# Exploring a minibinder interface with Cas2

The target was CRISPR-associated endoribonuclease Cas2 from Elusimicrobiota.

Target sequence: MISKYKAMWVLIAFDLPVLTQKQRRIASSFREYLKNIGFIMLQKSIYCYYACTKERSDSVEKDIKKHIPDNGHISVLFLTDRMFSMTKNYYGKLKVDISQPELFDNLL

Starting minibinder sequence: MKEKSLSFEAPPDGFEVYVRTYSKGSDDRRYRNLREAARIIAMLFGLESDSSEEEVERQADRIFRRFLEAYR

In silico complex, binder last:
Amino acid sequence: MISKYKAMWVLIAFDLPVLTQKQRRIASSFREYLKNIGFIMLQKSIYCYYACTKERSDSVEKDIKKHIPDNGHISVLFLTDRMFSMTKNYYGKLKVDISQPELFDNLL
Amino acid sequence: MKEKSLSFEAPPDGFEVYVRTYSKGSDDRRYRNLREAARIIAMLFGLESDSSEEEVERQADRIFRRFLEAYR
């Protein structure tokens, strides 16, 4: 159970088929959808979102469930601030200071 | 749509990690997504900032085996 008083990161790790042109368009649209609702790309198939509250993270997950593409496999990970800031030094260029709350203040 | 939930405890003074997976239609790639999630958790969880890539991959394999046990 995730504490309701602790901010959390929501990570999406997904695997979508991309063999056909239609499949590639669907995968591209899903990535744009994630960016449009506030996710930031960490890697090609891994996106993150900083949720200030549990209610926000639950709302985001509910929205993602409605948008899962056909033949898609999606993992939603819920992590605390403390974990994500500990990984800041491991990822070099992937770590745009996203562990800083000020970076995401305008998402609230 | 198939839905599975998994959680496990971080170090004693740490946190819980929740993972929910969603699959729609035919899906012969379910384990690729779980392995990548395990790698992310290994990088976030319990490792020193100077851990080698090999250490990260070993921990990821350990976590991935936990996922497989939960999904059997």

All structures and binding outcomes here were computed predictions, not measurements.

## The second strand and the far end of the first helix

The first candidate carried Glu16Ser in the binder's second strand, where glutamate had only grazed target Phe78. Binding was predicted to be about unaffected, so the starting design remained the incumbent, the best so far. Serine merely skimmed target Phe78, Leu79, Thr80 and Met83, suggesting that neither side chain contributed much.

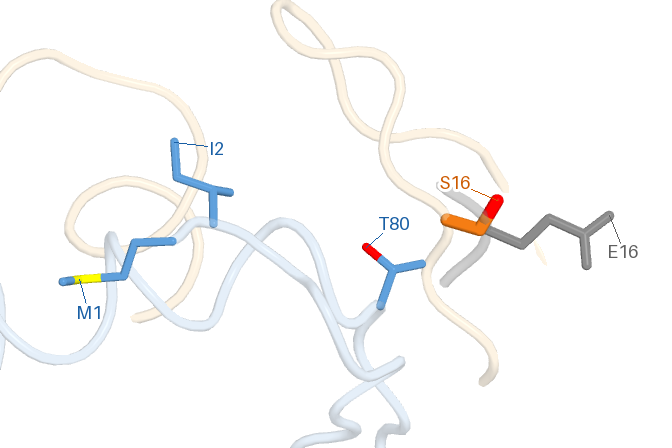
Glu16Ser, with the old side chain in gray, the new one in orange and target Met1, Ile2 and Thr80 in blue. Only one of the repeated predictions is pictured each time, with dashes for its possible hydrogen bonds; the discussion ignores those that don't recur across predictions.

Leu47Trp enlarged a first-helix residue that had no consistent contact with the target. Predicted affinity was similar to the incumbent's, and the replacement was dropped. Tryptophan reached target Asn89, but binder Arg29 stopped packing against target Asp15, possibly offsetting any gain.

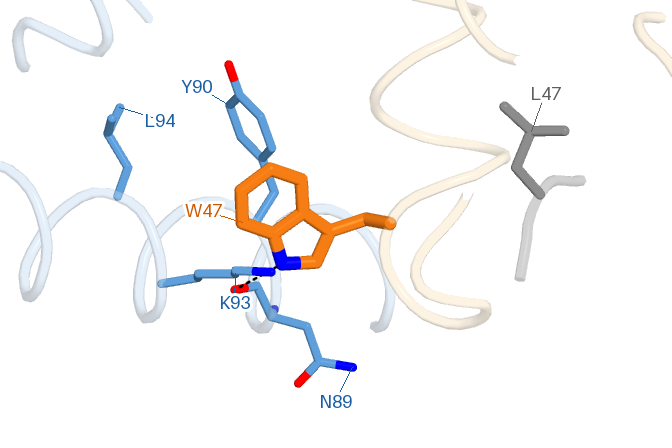
Leu47Trp near target Asn89, Tyr90 and Lys93, with the old binder overlaid on the new pose.

Ser49Phe replaced a serine in the same helix that had brushed target Asn89. It kept modelled affinity near baseline and was not retained. The ring rested on target Gly92 and binder Asn33 gained a hydrogen bond to target Ser45, but these additions apparently mattered little.

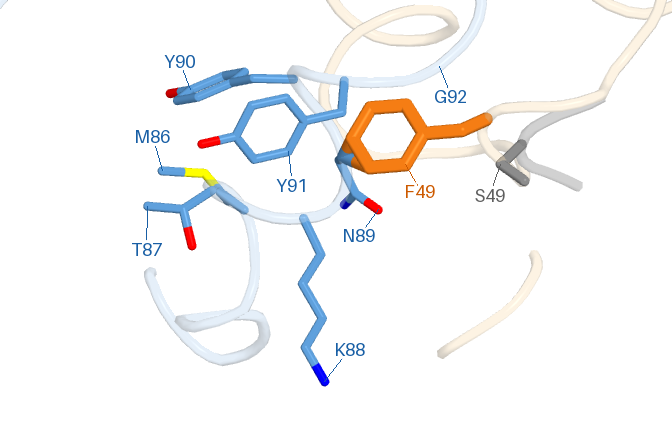
Ser49Phe beside the target stretch from Met86 to Gly92.

Met43Glu put a negative charge where the helix had lightly touched target Tyr90. The computed interaction was essentially unchanged, and the incumbent stood. Glutamate only grazed target Lys93, consistent with a peripheral position.

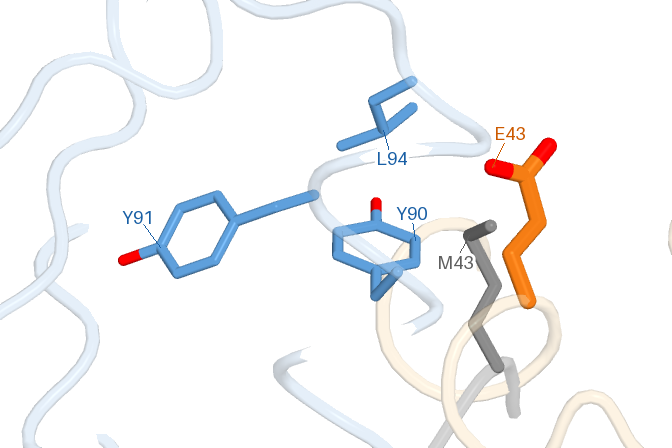
Met43Glu with target Tyr90, Tyr91 and Leu94.

## The paired strand and its surroundings

The next candidate combined Tyr18Trp + Asn33Asp + Leu44Asn. In the binder's strand, Tyr18 had packed against target Phe78 and shared a backbone hydrogen bond with it. In its helix, Asn33 had lain against target Ala13 and Phe14, hydrogen-bonding to the Ala13 backbone and Ser75, while binder Leu44 had contacted target Leu79, Met83 and Thr87.

Predicted affinity was lower, and the set was discarded. No reliable bound arrangement emerged. Aspartate lacks asparagine's side-chain hydrogen-bond donor, and asparagine suits a nonpolar patch poorly, but no single replacement could be blamed.

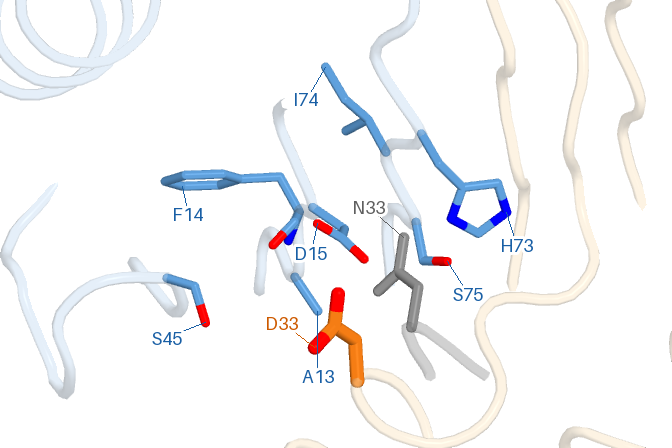
Asn33Asp among target Ala13, Phe14, Asp15 and Ser75.

Gly25Ala added a methyl group in the loop after the strand, where glycine had skimmed target Asn71. It raised predicted affinity, and this candidate became the incumbent. Alanine settled against target Asn71, binder Asn33 gained contacts with target Ile74 and the Ser75 backbone, and binder Ile40 reached target Leu77. Closer packing or a less flexible loop may have outweighed the losses, which included binder Lys24's salt bridge to target Asp70.

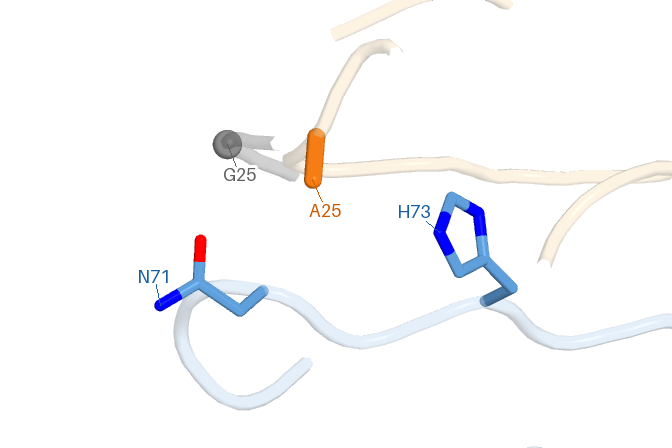
Gly25Ala beside target Asn71 and His73.

Gly14Trp changed the loop before the strand, where glycine had made glancing contact with target Tyr5. Binding was predicted to be strongly disfavoured, so glycine stayed. The binder could not be placed with confidence; perhaps the large ring lacked room, or the loop needed glycine's backbone freedom.

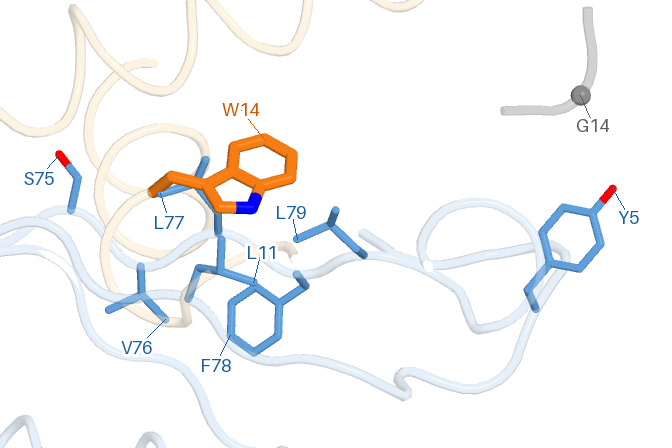
Gly14Trp overlaid on the earlier pose, near target Tyr5, Leu11 and Ser75 through Leu79.

Lys24His altered a loop residue that had packed against target Ile68 and Asp70 and hydrogen-bonded to the backbones of Ile68 and Gly72. Expected affinity was lower than the incumbent's, and lysine was kept. Histidine preserved the Asp70 and Gly72 contacts but lost Ile68, and the binder shifted, its Ala25 no longer resting on target Asn71. Lysine's longer reach probably helped seat this loop.

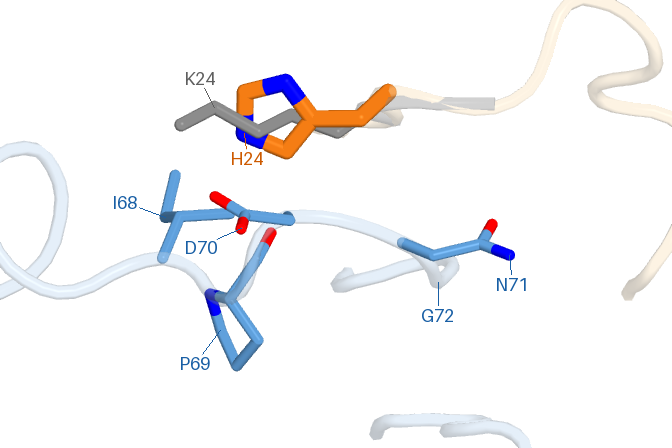
Lys24His alongside target Ile68 through Gly72.

Tyr22Ala shortened a strand residue that had lain against target Glu61, Lys65, Ile68 and Val76, hydrogen-bonded to Glu61 and paired with the Ile74 backbone. It sharply lowered predicted affinity and was rejected. No dependable model of the complex resulted, suggesting that tyrosine's combination of ring and hydroxyl anchored the strand.

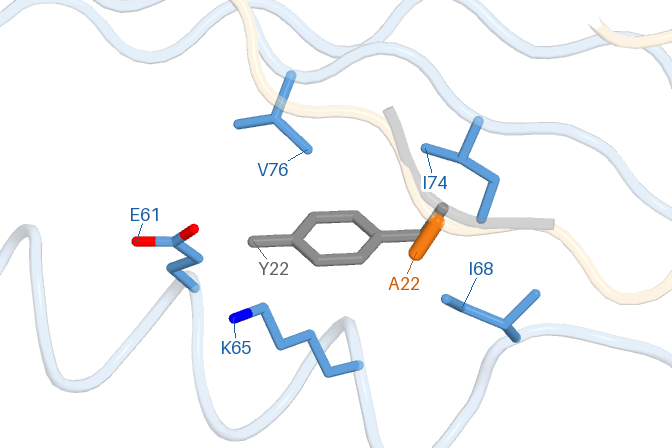
Tyr22Ala with target Glu61, Lys65, Ile68, Ile74 and Val76.

## Along the first helix

Glu36Arg + Met43Glu + Glu48Ile changed the helix in three places. Binder Glu36 had grazed target Ala13 and Ile46, binder Met43 had brushed target Tyr90, and binder Glu48 had held no lasting contact. The modelled interaction was favoured, and all three replacements joined Gly25Ala in the incumbent.

Binder Ile48 now packed against target Met83, binder Arg36 lightly touched target Phe14 and Ser45, and binder Glu43 had no regular partner. Elsewhere, binder Met1, Val17 and Thr21 gained packing with target Ile68, Leu79 and His73, respectively, although some contacts with target Asn71 and His73 disappeared. Added hydrophobic contact was a plausible cause, but credit belonged to the set: only Met43Glu had been tried alone, with little effect in the starting design.

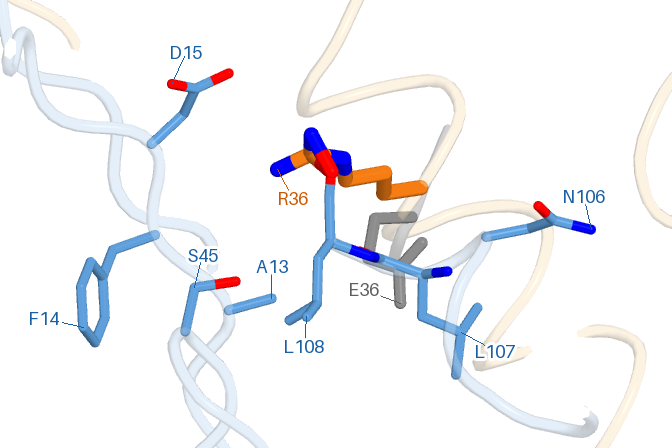
Glu36Arg near target Ala13, Phe14, Asp15 and Ser45.

Arg30Thr put a short, uncharged side chain where the helix had leaned on target His73. Predicted affinity was higher, and the replacement was carried forward. Threonine kept that contact while its neighbours rearranged: binder Ala25 met target Gly72, and binder Asn33 engaged target Phe14 and the His73 backbone. Other hydrogen bonds were lost, so the contacts gave no clear explanation, though a smaller residue may have fitted more easily.

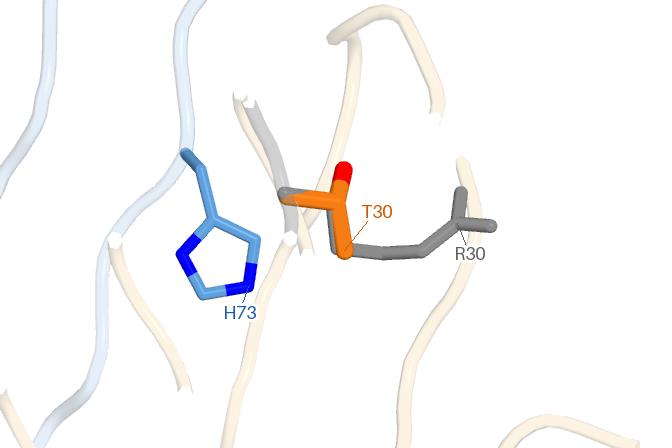
Arg30Thr next to target His73.

Arg29Ala trimmed the adjacent helix residue, which had formed a salt bridge with target Asp15, packed against Asp15 and Pro17, and hydrogen-bonded to the Leu16 and Asn71 backbones. It lowered computed affinity and was set aside. Alanine made no persistent contact, and binder Arg32 also lost its salt bridge to target Asp15. Arginine's long, charged side chain seemed to organise this polar patch.

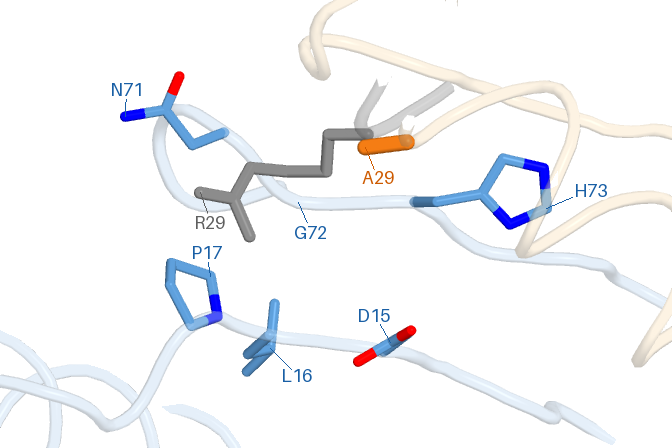
Arg29Ala with target Asp15, Leu16, Pro17 and Asn71.

## Side chains across strand and helix

Tyr22Leu placed a branched hydrophobic residue where the strand's tyrosine had hydrogen-bonded to target Glu61 and nestled among Lys65, Ile68 and Val76. Binding was predicted to be heavily disfavoured, and tyrosine stayed. As with alanine, the binder's placement was uncertain. Hydrophobic character alone appeared insufficient, although the roles of ring and hydroxyl were not separated.

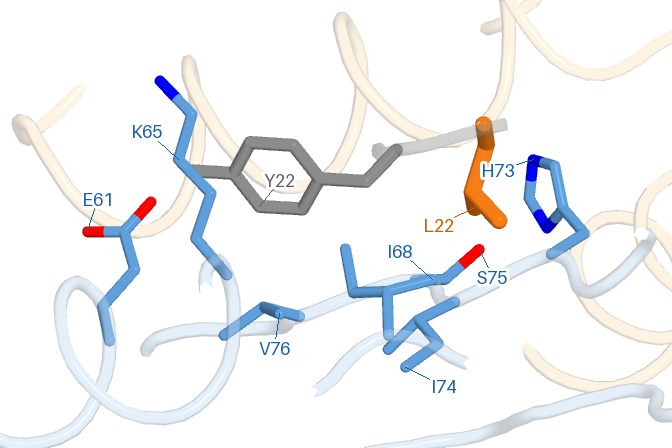
Tyr22Leu overlaid on the earlier pose, among target Glu61, Lys65, Ile68 and Val76.

Tyr18Thr replaced the strand's other tyrosine, which had touched target Ile2, Phe78 and Thr80 and paired with the Phe78 backbone. Predicted affinity was similar, leaving the incumbent in place. Threonine, which suits strands well, kept both the backbone bond and the packing with Phe78, probably the contacts that mattered here.

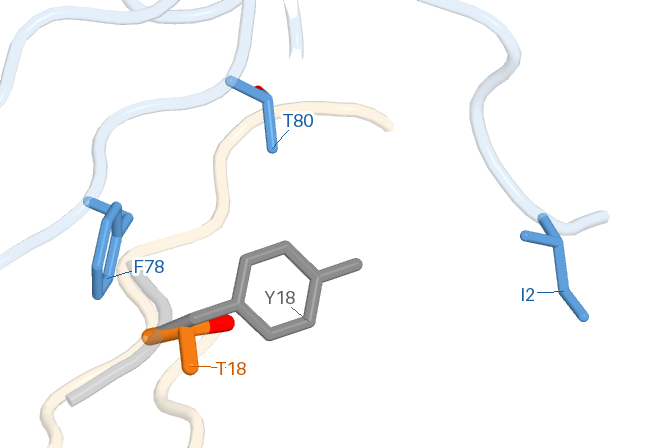
Tyr18Thr with target Ile2, Phe78 and Thr80.

Leu44Ile changed the branching of a helix residue resting on target Leu79. It held expected affinity near baseline and was not adopted. Although binder Tyr18 lost touch with target Ile2, isoleucine still met target Leu79, suggesting that either nonpolar shape served.

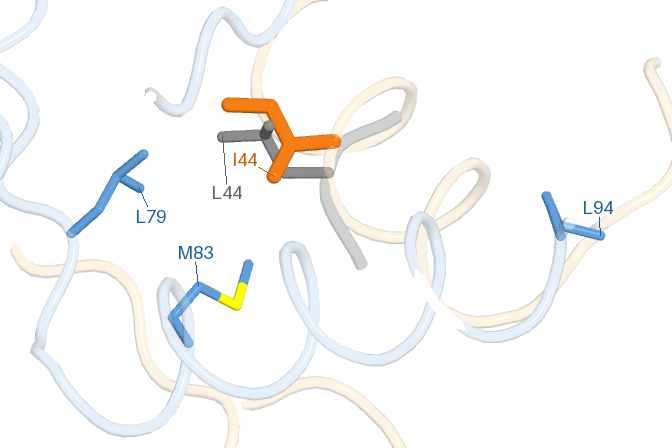
Leu44Ile near target Leu79, Met83 and Leu94.

Arg29His put a ring in place of the helix arginine that had salt-bridged target Asp15 and reached Leu16, Pro17 and Asn71. The modelled interaction was strongly disfavoured, and arginine remained. Histidine hydrogen-bonded to target Asp15 and packed against it and His73, but the salt bridge and backbone bonds vanished, as did binder Ile40's contact with target Leu77. Being shorter and mostly neutral, histidine probably could not do arginine's job. The contacts did not explain why the penalty exceeded alanine's.

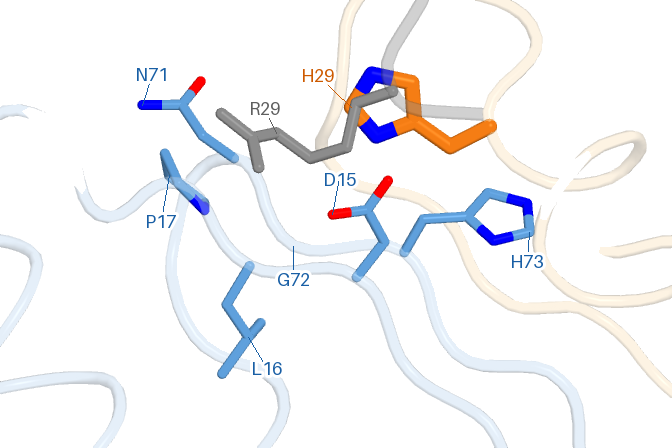
Arg29His with target Asp15, Pro17, Asn71 and His73.

Asp13Lys + Phe15Gln + Val17Phe changed the second strand and the loop leading into it. In the loop, binder Asp13 had grazed target Arg82, and binder Phe15 had covered target Arg82, Met83 and Met86. In the strand, binder Val17 had contacted target Leu77 and Leu79. The combination greatly lowered predicted affinity and was dropped.

The binder shifted: its Lys13 found no stable partner, its Gln15 only skimmed target Thr80, and its Phe17 lay against target Leu79 and Met83. Lost aromatic packing at position 15 or extra bulk at 17 might have been responsible, but neither was tested alone.

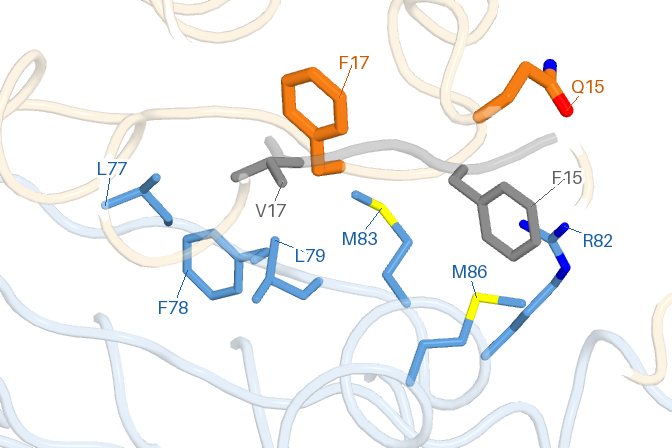
Val17Phe + Phe15Gln near target Leu77, Leu79, Arg82, Met83 and Met86.

## The whole interface

The best design overall was Gly25Ala + Arg30Thr + Glu36Arg + Met43Glu + Glu48Ile. It was predicted to bind far better than the starting design, with a confidently modelled interface.

Final sequence: MKEKSLSFEAPPDGFEVYVRTYSKASDDRTYRNLRRAARIIAELFGLISDSSEEEVERQADRIFRRFLEAYR

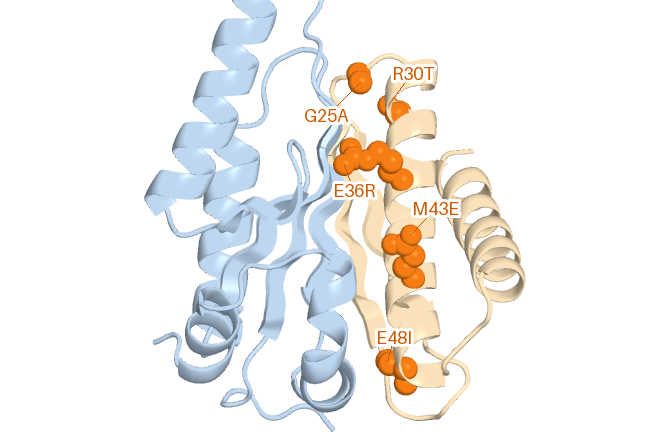
The final complex, with the target in pale blue, the binder in pale orange and side chains that differ from the start as orange spheres.

The predictions favoured a binder strand paired with the backbone of target Ile74, Val76 and Phe78, supported by a loop and a helix. The clearest side-chain preferences were tyrosine at binder position 22 beside target Glu61, lysine at 24 reaching target Ile68, and arginine at 29 meeting target Asp15. Compact residues were preferred at binder positions 25 (alanine) and 30 (threonine), while 18 tolerated threonine and 44 accepted leucine or isoleucine.

The models also favoured nonpolar cover over target Leu77, Leu79 and Met83, although the evidence for binder Phe15, Val17 and Ile48 came only from combined replacements. They argued against shortening the side chains at binder positions 22, 24 and 29 or putting tryptophan at 14, and showed no advantage in adding aromatic bulk at 47 or 49.